# A minibinder against a bacterial monooxygenase

Target, a bacterial monooxygenase: MHIQIINFHLKGVSEQDYGRLCDDLAPAFASVPGLLAKVWLANSAANAYGGVYTWRDRQDMENFTRTELFRGVATHPNLADITSTDFAVMEGPTRVTHGLLAVAA

Starting binder, 91 residues: GLEEVKQLLKLVRKIHKAFSGMSDGEKKKSARILVKGFKSLDTKNQAVKKSLIAIAKRLIKGPNSQSDFYFHFLEILLKKIIKEEEEALNQ

Computed backbone of the complex, before any changes:
Amino acid sequence: MHIQIINFHLKGVSEQDYGRLCDDLAPAFASVPGLLAKVWLANSAANAYGGVYTWRDRQDMENFTRTELFRGVATHPNLADITSTDFAVMEGPTRVTHGLLAVAA
Amino acid sequence: GLEEVKQLLKLVRKIHKAFSGMSDGEKKKSARILVKGFKSLDTKNQAVKKSLIAIAKRLIKGPNSQSDFYFHFLEILLKKIIKEEEEALNQ
């Protein structure tokens, strides 16, 4: 398993409109090959948004970065300062703290 | 199929370009046309189809601030279906 954290700021779009779009886009993200789970993130005070992506493997994450869906998000004029950081999962301690529970279900 | 999705993309672009100059009634009618088109779309990707319909319904209910934001994602999702159908034809 592989974790990706994407963060960005909103620019020229309200938090409310962004939230509505997230609700509408969720089904499309559920169909992404190898995406086991996504946690959608909000921090209104910092104007910081994004997602925590749980991938089956790193290759599925890399395949996603070549899709129109990713490129559309990454180049969107209303989503500024996009960052992406990815990690392997330290499985032993993660299981002890139930960090894979949503994926295992 | 592929030609249907390409026509829907052209329609989305046409409506988007004219949208700010439309009356509220014209905006709602245009959005209903998109909803009907997406509902009739024959595609294997039902999840993306569901997102297309939901976004188009947003344009009916209250496009009052950020319609460009919604139109952008309609184009992204239609391009995704186009690429998937093109890849299926190459198999």

The site lay mainly on two helical stretches of the target, one running from Asp17 to Ser31 and the other around Glu68 to Val73, with loop residues such as Val13, His76 and Asn78 alongside. The binder faced it with helices 3 and 4 and the loop between them.

All structures and binding effects described here came from a structure prediction model, not from laboratory measurement. Each round edited the parent, meaning the best design so far, and was judged against it.

## Helix 3 along the target's Arg20 to Ser31

From what the model said, the first edit, R58Y, likely diminished binding. Arg58, on binder helix 3, had formed a salt bridge with target Asp24 and rested against target Arg20 despite their like charges. The tyrosine could not be placed with confidence, so its contacts were uncertain, but giving up the salt bridge was a plausible cost. Arg58 stayed.

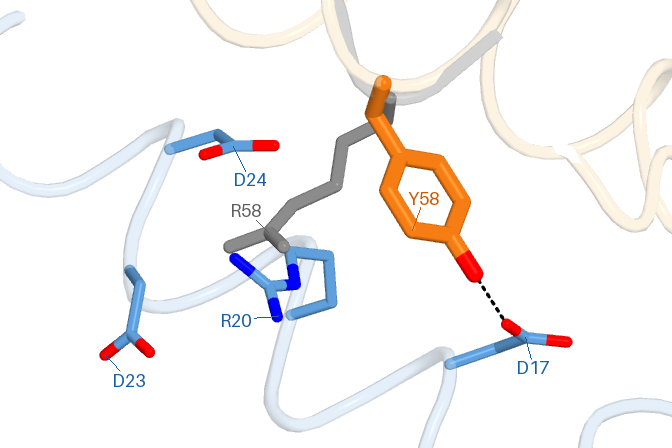
R58Y, with the old side chain in gray, the new one in orange, and target Asp17, Arg20, Asp23 and Asp24 in blue. Throughout, dashed lines are the polar contacts of just the one model drawn; some don't hold up in repeat predictions, and the text doesn't count them.

What A47G produced in round 2 was much tighter predicted binding. Ala47, on binder helix 3, had only grazed target Pro27, Ala28 and Ser31, whereas glycine made a backbone-to-backbone hydrogen bond with Ala28. Binder Asn45 gained a hydrogen bond to target Ser31, and binder Ser51 one to the backbone of target Leu25, although binder Phe73 lost touch with target Val73. Removing the methyl group probably let the two backbones settle closer together. This design became the parent.

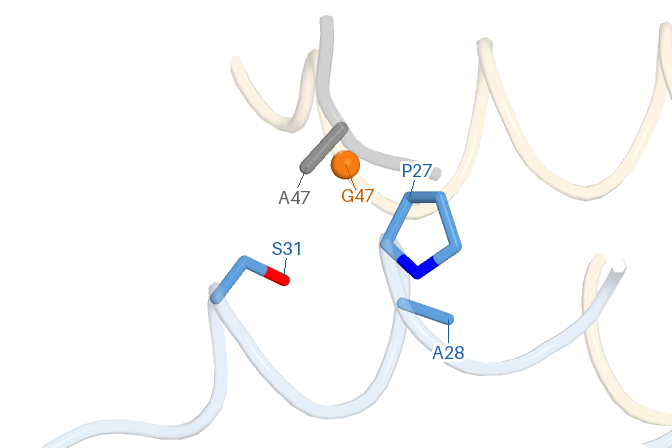
A47G beside target Pro27, Ala28 and Ser31.

## Helix 4 and the surface opposite

In round 3, K83Q in the binder was expected to raise affinity for the target. Lys83, on binder helix 4, had scarcely reached target Arg66 and Glu68. Glutamine hydrogen-bonded to the backbone of both and lay against target Thr67 and Glu68, while binder Lys80 also came to touch Thr67. An amide can both donate and accept hydrogen bonds, which may have suited this exposed main chain better than lysine's charged tip. The edit was carried forward.

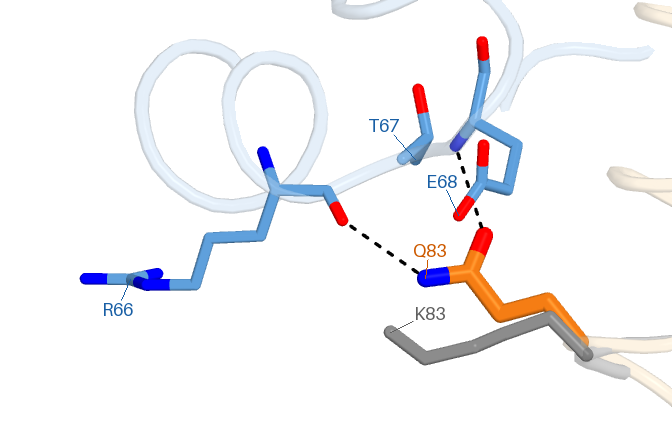
K83Q with target Arg66, Thr67 and Glu68.

Swapped into the parent in round 4, F73V severely impaired modelled binding. Phe73, on binder helix 4, had sat against target Leu21, Leu25 and His76, spanning both sides of the site. Valine kept the leucines but fell short of the histidine, and binder Tyr70 stopped packing against target Asp17. The small, branched side chain presumably could not fill the space the ring had occupied. The edit was dropped.

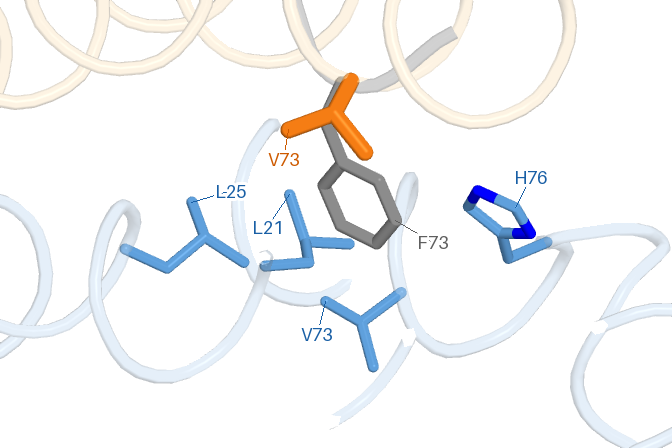
F73V among target Leu21, Leu25, Val73 and His76.

By the model's account, F69Y in round 5 likely weakened binding a great deal. Phe69, on binder helix 4, had nestled among target Val13, Tyr18, Leu21, His76 and Asn78; tyrosine retained only His76 and Asn78. Binder Ile55 also lost target Leu21, and binder Tyr70 lost its hold on target Asp17. This largely nonpolar pocket seemed to have no place for a hydroxyl, which may have displaced the ring and its neighbours. The parent kept Phe69.

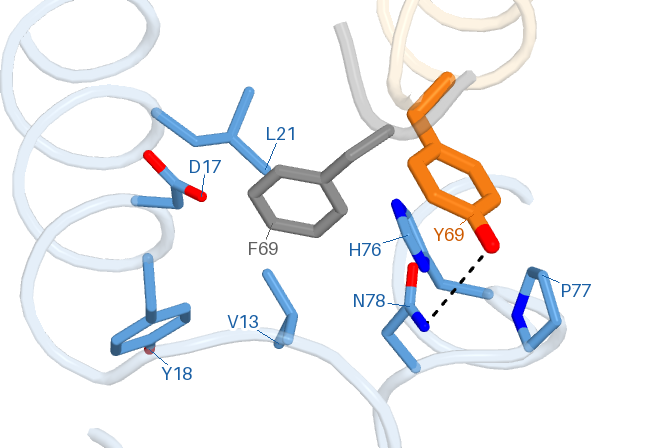
F69Y with target Val13, Tyr18, Leu21, His76 and Asn78.

## The lysines facing the target's Pro27 and Glu68

Round 6 brought K50F, and what it produced was essentially unaltered predicted binding. Lys50, on binder helix 3, had leaned on target Pro27, and phenylalanine did the same without finding another partner. The methylenes of lysine apparently supplied all the nonpolar surface this contact could use. The parent was unchanged.

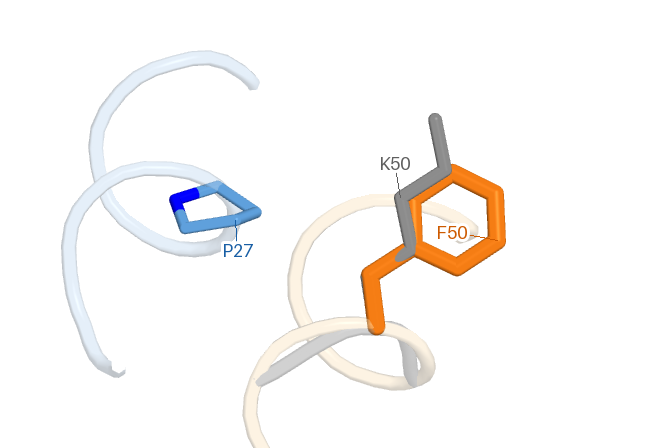
K50F next to target Pro27.

K79N, in round 7, was expected to leave affinity about where it was. Lys79, on binder helix 4, had touched target Glu68 without forming a salt bridge, and asparagine preserved that contact. Neither the charge nor the length of lysine seemed important here. The edit was not kept.

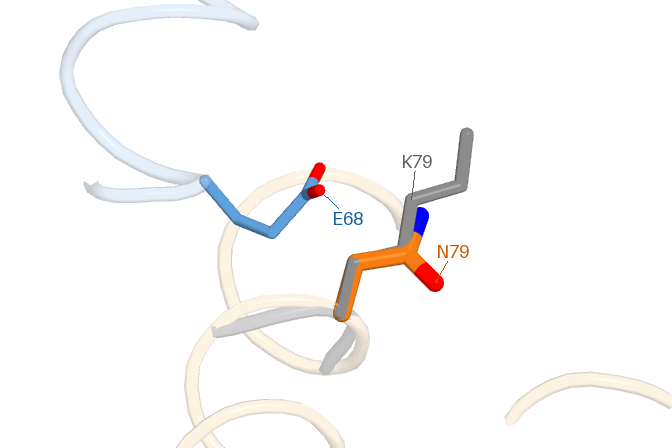
K79N next to target Glu68.

## The patch around the target's Leu21 and Leu25

Introduced into the parent in round 8, F73Y sharply impaired computed binding. Tyrosine on binder helix 4 still met target Leu21, Leu25 and His76, and binder Arg58 gained packing against target Asp24. However, binder Tyr70 lost its hydrogen bond to target Asp17 and its packing against both Asp17 and Leu21. Accommodating the hydroxyl may have disturbed the neighbouring turn of the helix, so an aromatic ring alone was not enough. Phe73 stayed.

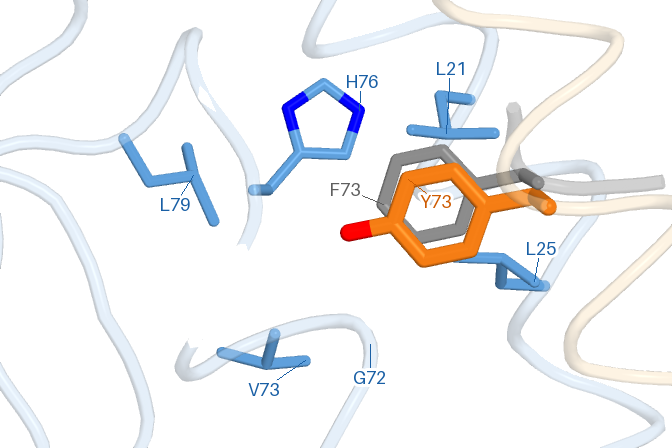
F73Y among target Leu21, Leu25, Gly72, Val73, His76 and Leu79.

According to the model, F73I in round 9 likely diminished binding greatly. Like valine, isoleucine reached target Leu21 and Leu25 but missed His76. Binder Ile55 also lost target Leu21, binder Phe69 lost target Tyr18, and binder Tyr70 lost its hydrogen bond to target Asp17. Together, the three replacements suggested a space closely matched to a flat, unsubstituted ring, whose fit helped seat the surrounding residues. The parent stood.

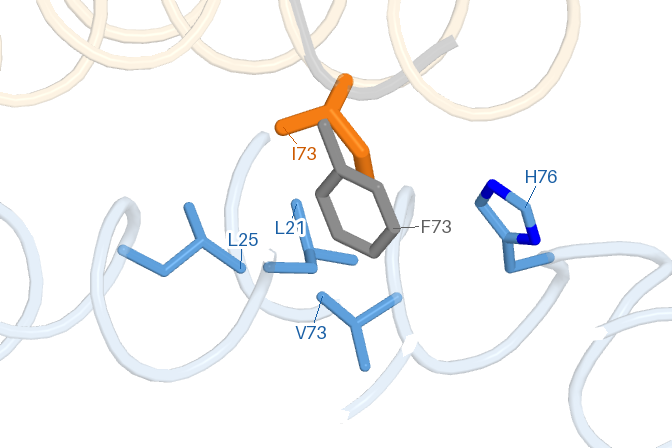
F73I with target Leu21, Leu25, Val73 and His76.

## The binder's loop and the middle of helix 4

Round 10 paired Q66N with L77F, and what they produced was far weaker predicted binding. In the binder's loop, Gln66 had rested on target Asp17; asparagine hydrogen-bonded to it and touched target Val13. On helix 4, binder Leu77 had contacted target Leu25, and phenylalanine added target Ala28 and Leu69. Binder Arg58 gained a hydrogen bond to the backbone of target Arg20, but packing was lost between binder Tyr70 and target Asp17, and between binder Lys80 and Gln83 and target Thr67. The larger ring might have wedged helix 4 outward, though neither edit was tested alone. Both were dropped.

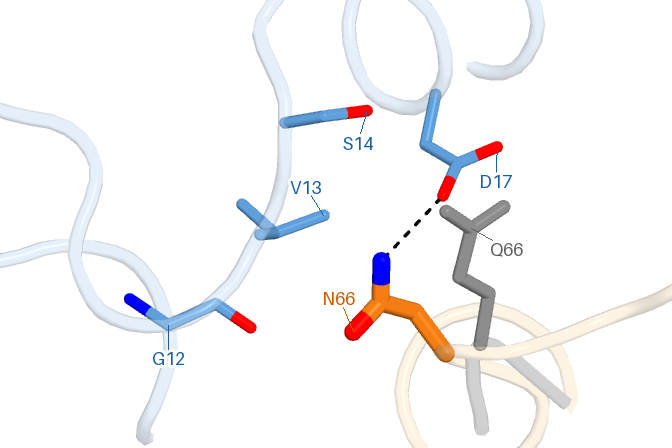
Q66N near target Gly12, Val13, Ser14 and Asp17.

In round 11, I76R was expected to lower affinity for the target. Ile76, on binder helix 4, had covered target Leu69 and Gly72. Arginine left Leu69, kept Gly72, and formed a salt bridge with target Glu68 and a hydrogen bond with target Thr75, while lying against the like-charged target Arg71. Binder His72 and Phe73 gained contacts with target Gly72, but binder Gln83 lost its packing against target Thr67 and Glu68. The new polar bonds probably did not repay the lost packing and the repulsion. Ile76 was retained.

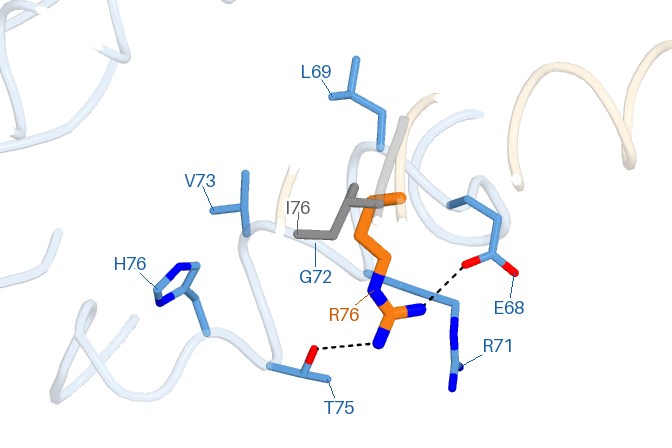
I76R with target Glu68, Leu69, Arg71, Gly72 and Thr75.

Swapped into the parent in round 12, L77M impaired modelled binding. Methionine on binder helix 4 kept leucine's contact with target Leu25 and added target Leu69, and binder Arg58 again bonded to the backbone of target Arg20. These contacts did not explain the decline, though ordering a more flexible side chain could have carried a cost. The parent kept Leu77.

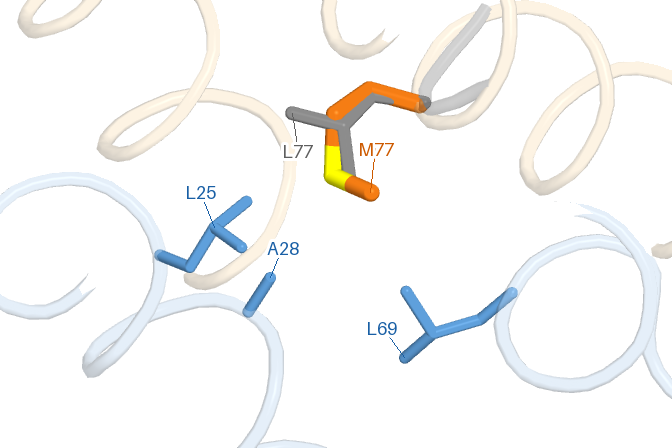
L77M beside target Leu25, Ala28 and Leu69.

## The polar borders of helix 4

Round 13 combined H72D and K80Q, which, from what the model said, likely enhanced binding. Binder His72 had lain against target His76; aspartate kept that contact and added a hydrogen bond. Binder Lys80 had touched target Thr67 and Leu69; glutamine gave up Thr67, stayed against Leu69, and hydrogen-bonded to the backbone of target Glu68 and Leu69. The backbone of binder Gly47 also gained a hydrogen bond to target Ser31. Both edits plausibly supplied partners for exposed polar groups, but their shares could not be separated. They entered the parent together.

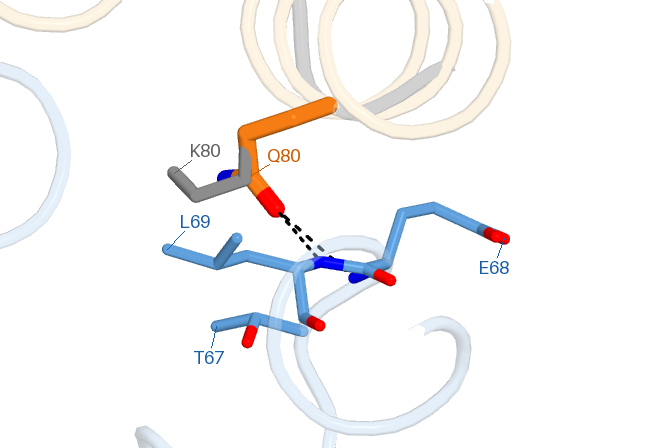
K80Q with target Thr67, Glu68 and Leu69.

What Y70R produced in round 14 was little change in predicted binding. Binder Tyr70 had hydrogen-bonded to target Asp17 and packed against it and target Leu21. Arginine traded these contacts for a salt bridge with Asp17, close to the positive charge of target Arg20, while binder Phe73 regained target Val73. Gains and losses appeared to cancel, and Tyr70 stayed.

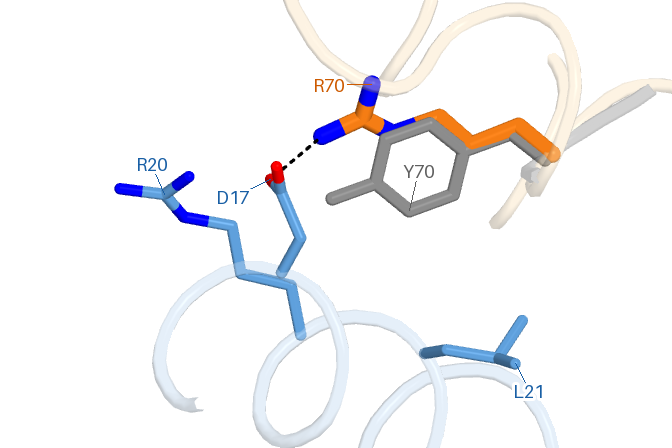
Y70R near target Asp17, Arg20 and Leu21.

## Helix 3 and the adjoining loop

In round 15, S51N and A54I together were expected to lower affinity steeply. Ser51, on binder helix 3, had hydrogen-bonded to the backbone of target Asp24, Leu25 and Ala28; asparagine kept only the Asp24 bond and touched target Pro27. Binder Ile54 met target Asp24, as alanine had. Binder Gly47 lost its bonds to target Ala28 and Ser31, and binder Lys50 came away from Pro27. Added bulk probably prised the helices apart, although either edit or both could have been responsible. Neither was kept.

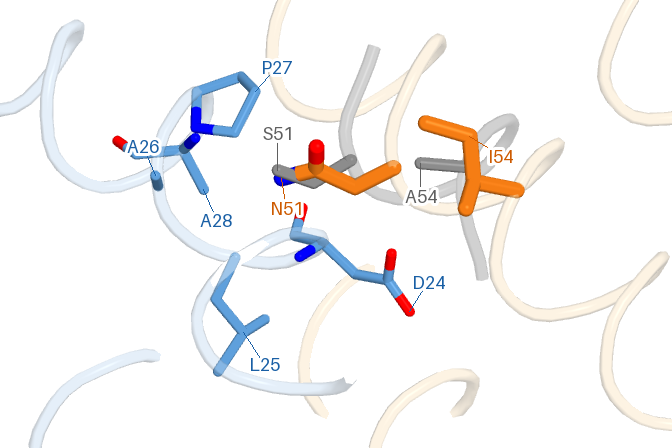
S51N and A54I along target Asp24, Leu25, Ala26, Pro27 and Ala28.

Placed in the parent in round 16, S65T did not appreciably alter computed binding. Ser65, in the binder's loop, had only brushed target Asp17, and threonine did no more, so its extra methyl group presumably had little to engage. The parent kept serine.

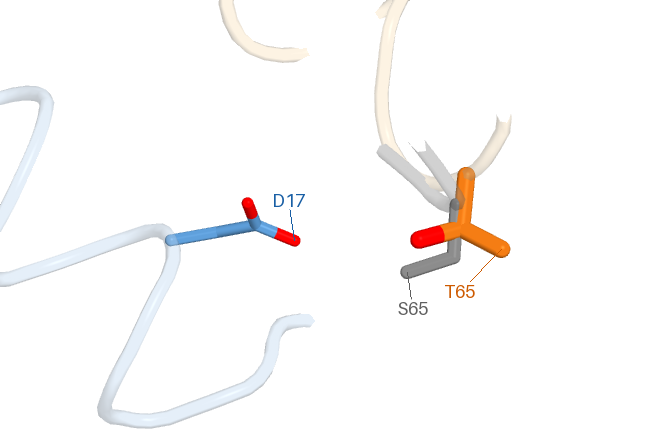
S65T near target Asp17.

## The whole interface

The best design came from round 13 and carried A47G, H72D, K80Q and K83Q. Its interface was modelled with confidence, and it was predicted to bind far better than the start.

Final binder: GLEEVKQLLKLVRKIHKAFSGMSDGEKKKSARILVKGFKSLDTKNQGVKKSLIAIAKRLIKGPNSQSDFYFDFLEILLKQIIQEEEEALNQ

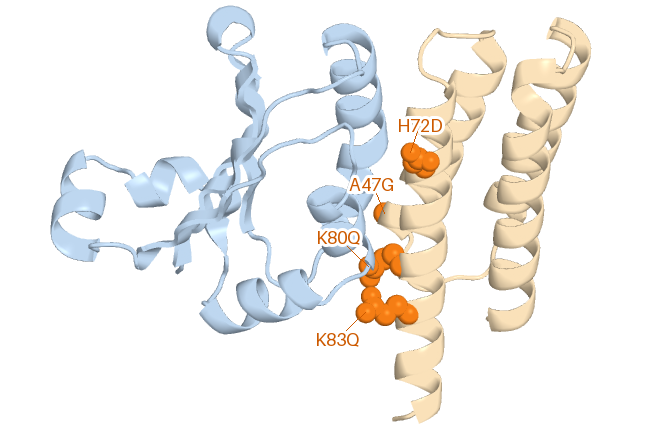
The final complex, with the target in pale blue, the binder in pale orange, and side chains that differ from the start as orange spheres.

The predictions favored a closely fitted hydrophobic centre on binder helix 4. Phenylalanine suited binder positions 69 and 73, which between them covered target Val13, Tyr18, Leu21, Leu25 and His76. Beside them, binder Ile76 was preferred to arginine against target Leu69, and binder Leu77 to methionine against target Leu25.

Around that centre, they favored hydrogen bonds, especially to the target's backbone. On binder helix 3, that meant small residues, Gly47 and Ser51, close to target Ala28, with binder Arg58 pairing with target Asp24. On helix 4, it meant binder Gln83 and, tested only as a pair, Gln80 and Asp72, with the glutamines facing the main chain around target Glu68 and the aspartate facing target His76. Binder positions 50, 65, 70 and 79 each tolerated the one alternative tried.

The changes to avoid in the binder, by these predictions, were a hydroxyl on either central ring, a branched aliphatic residue at 73, tyrosine in place of Arg58, and extra bulk at 51 and 54 together. Longer side chains at 76 or 77 were also disfavored, even when they reached new partners on the target.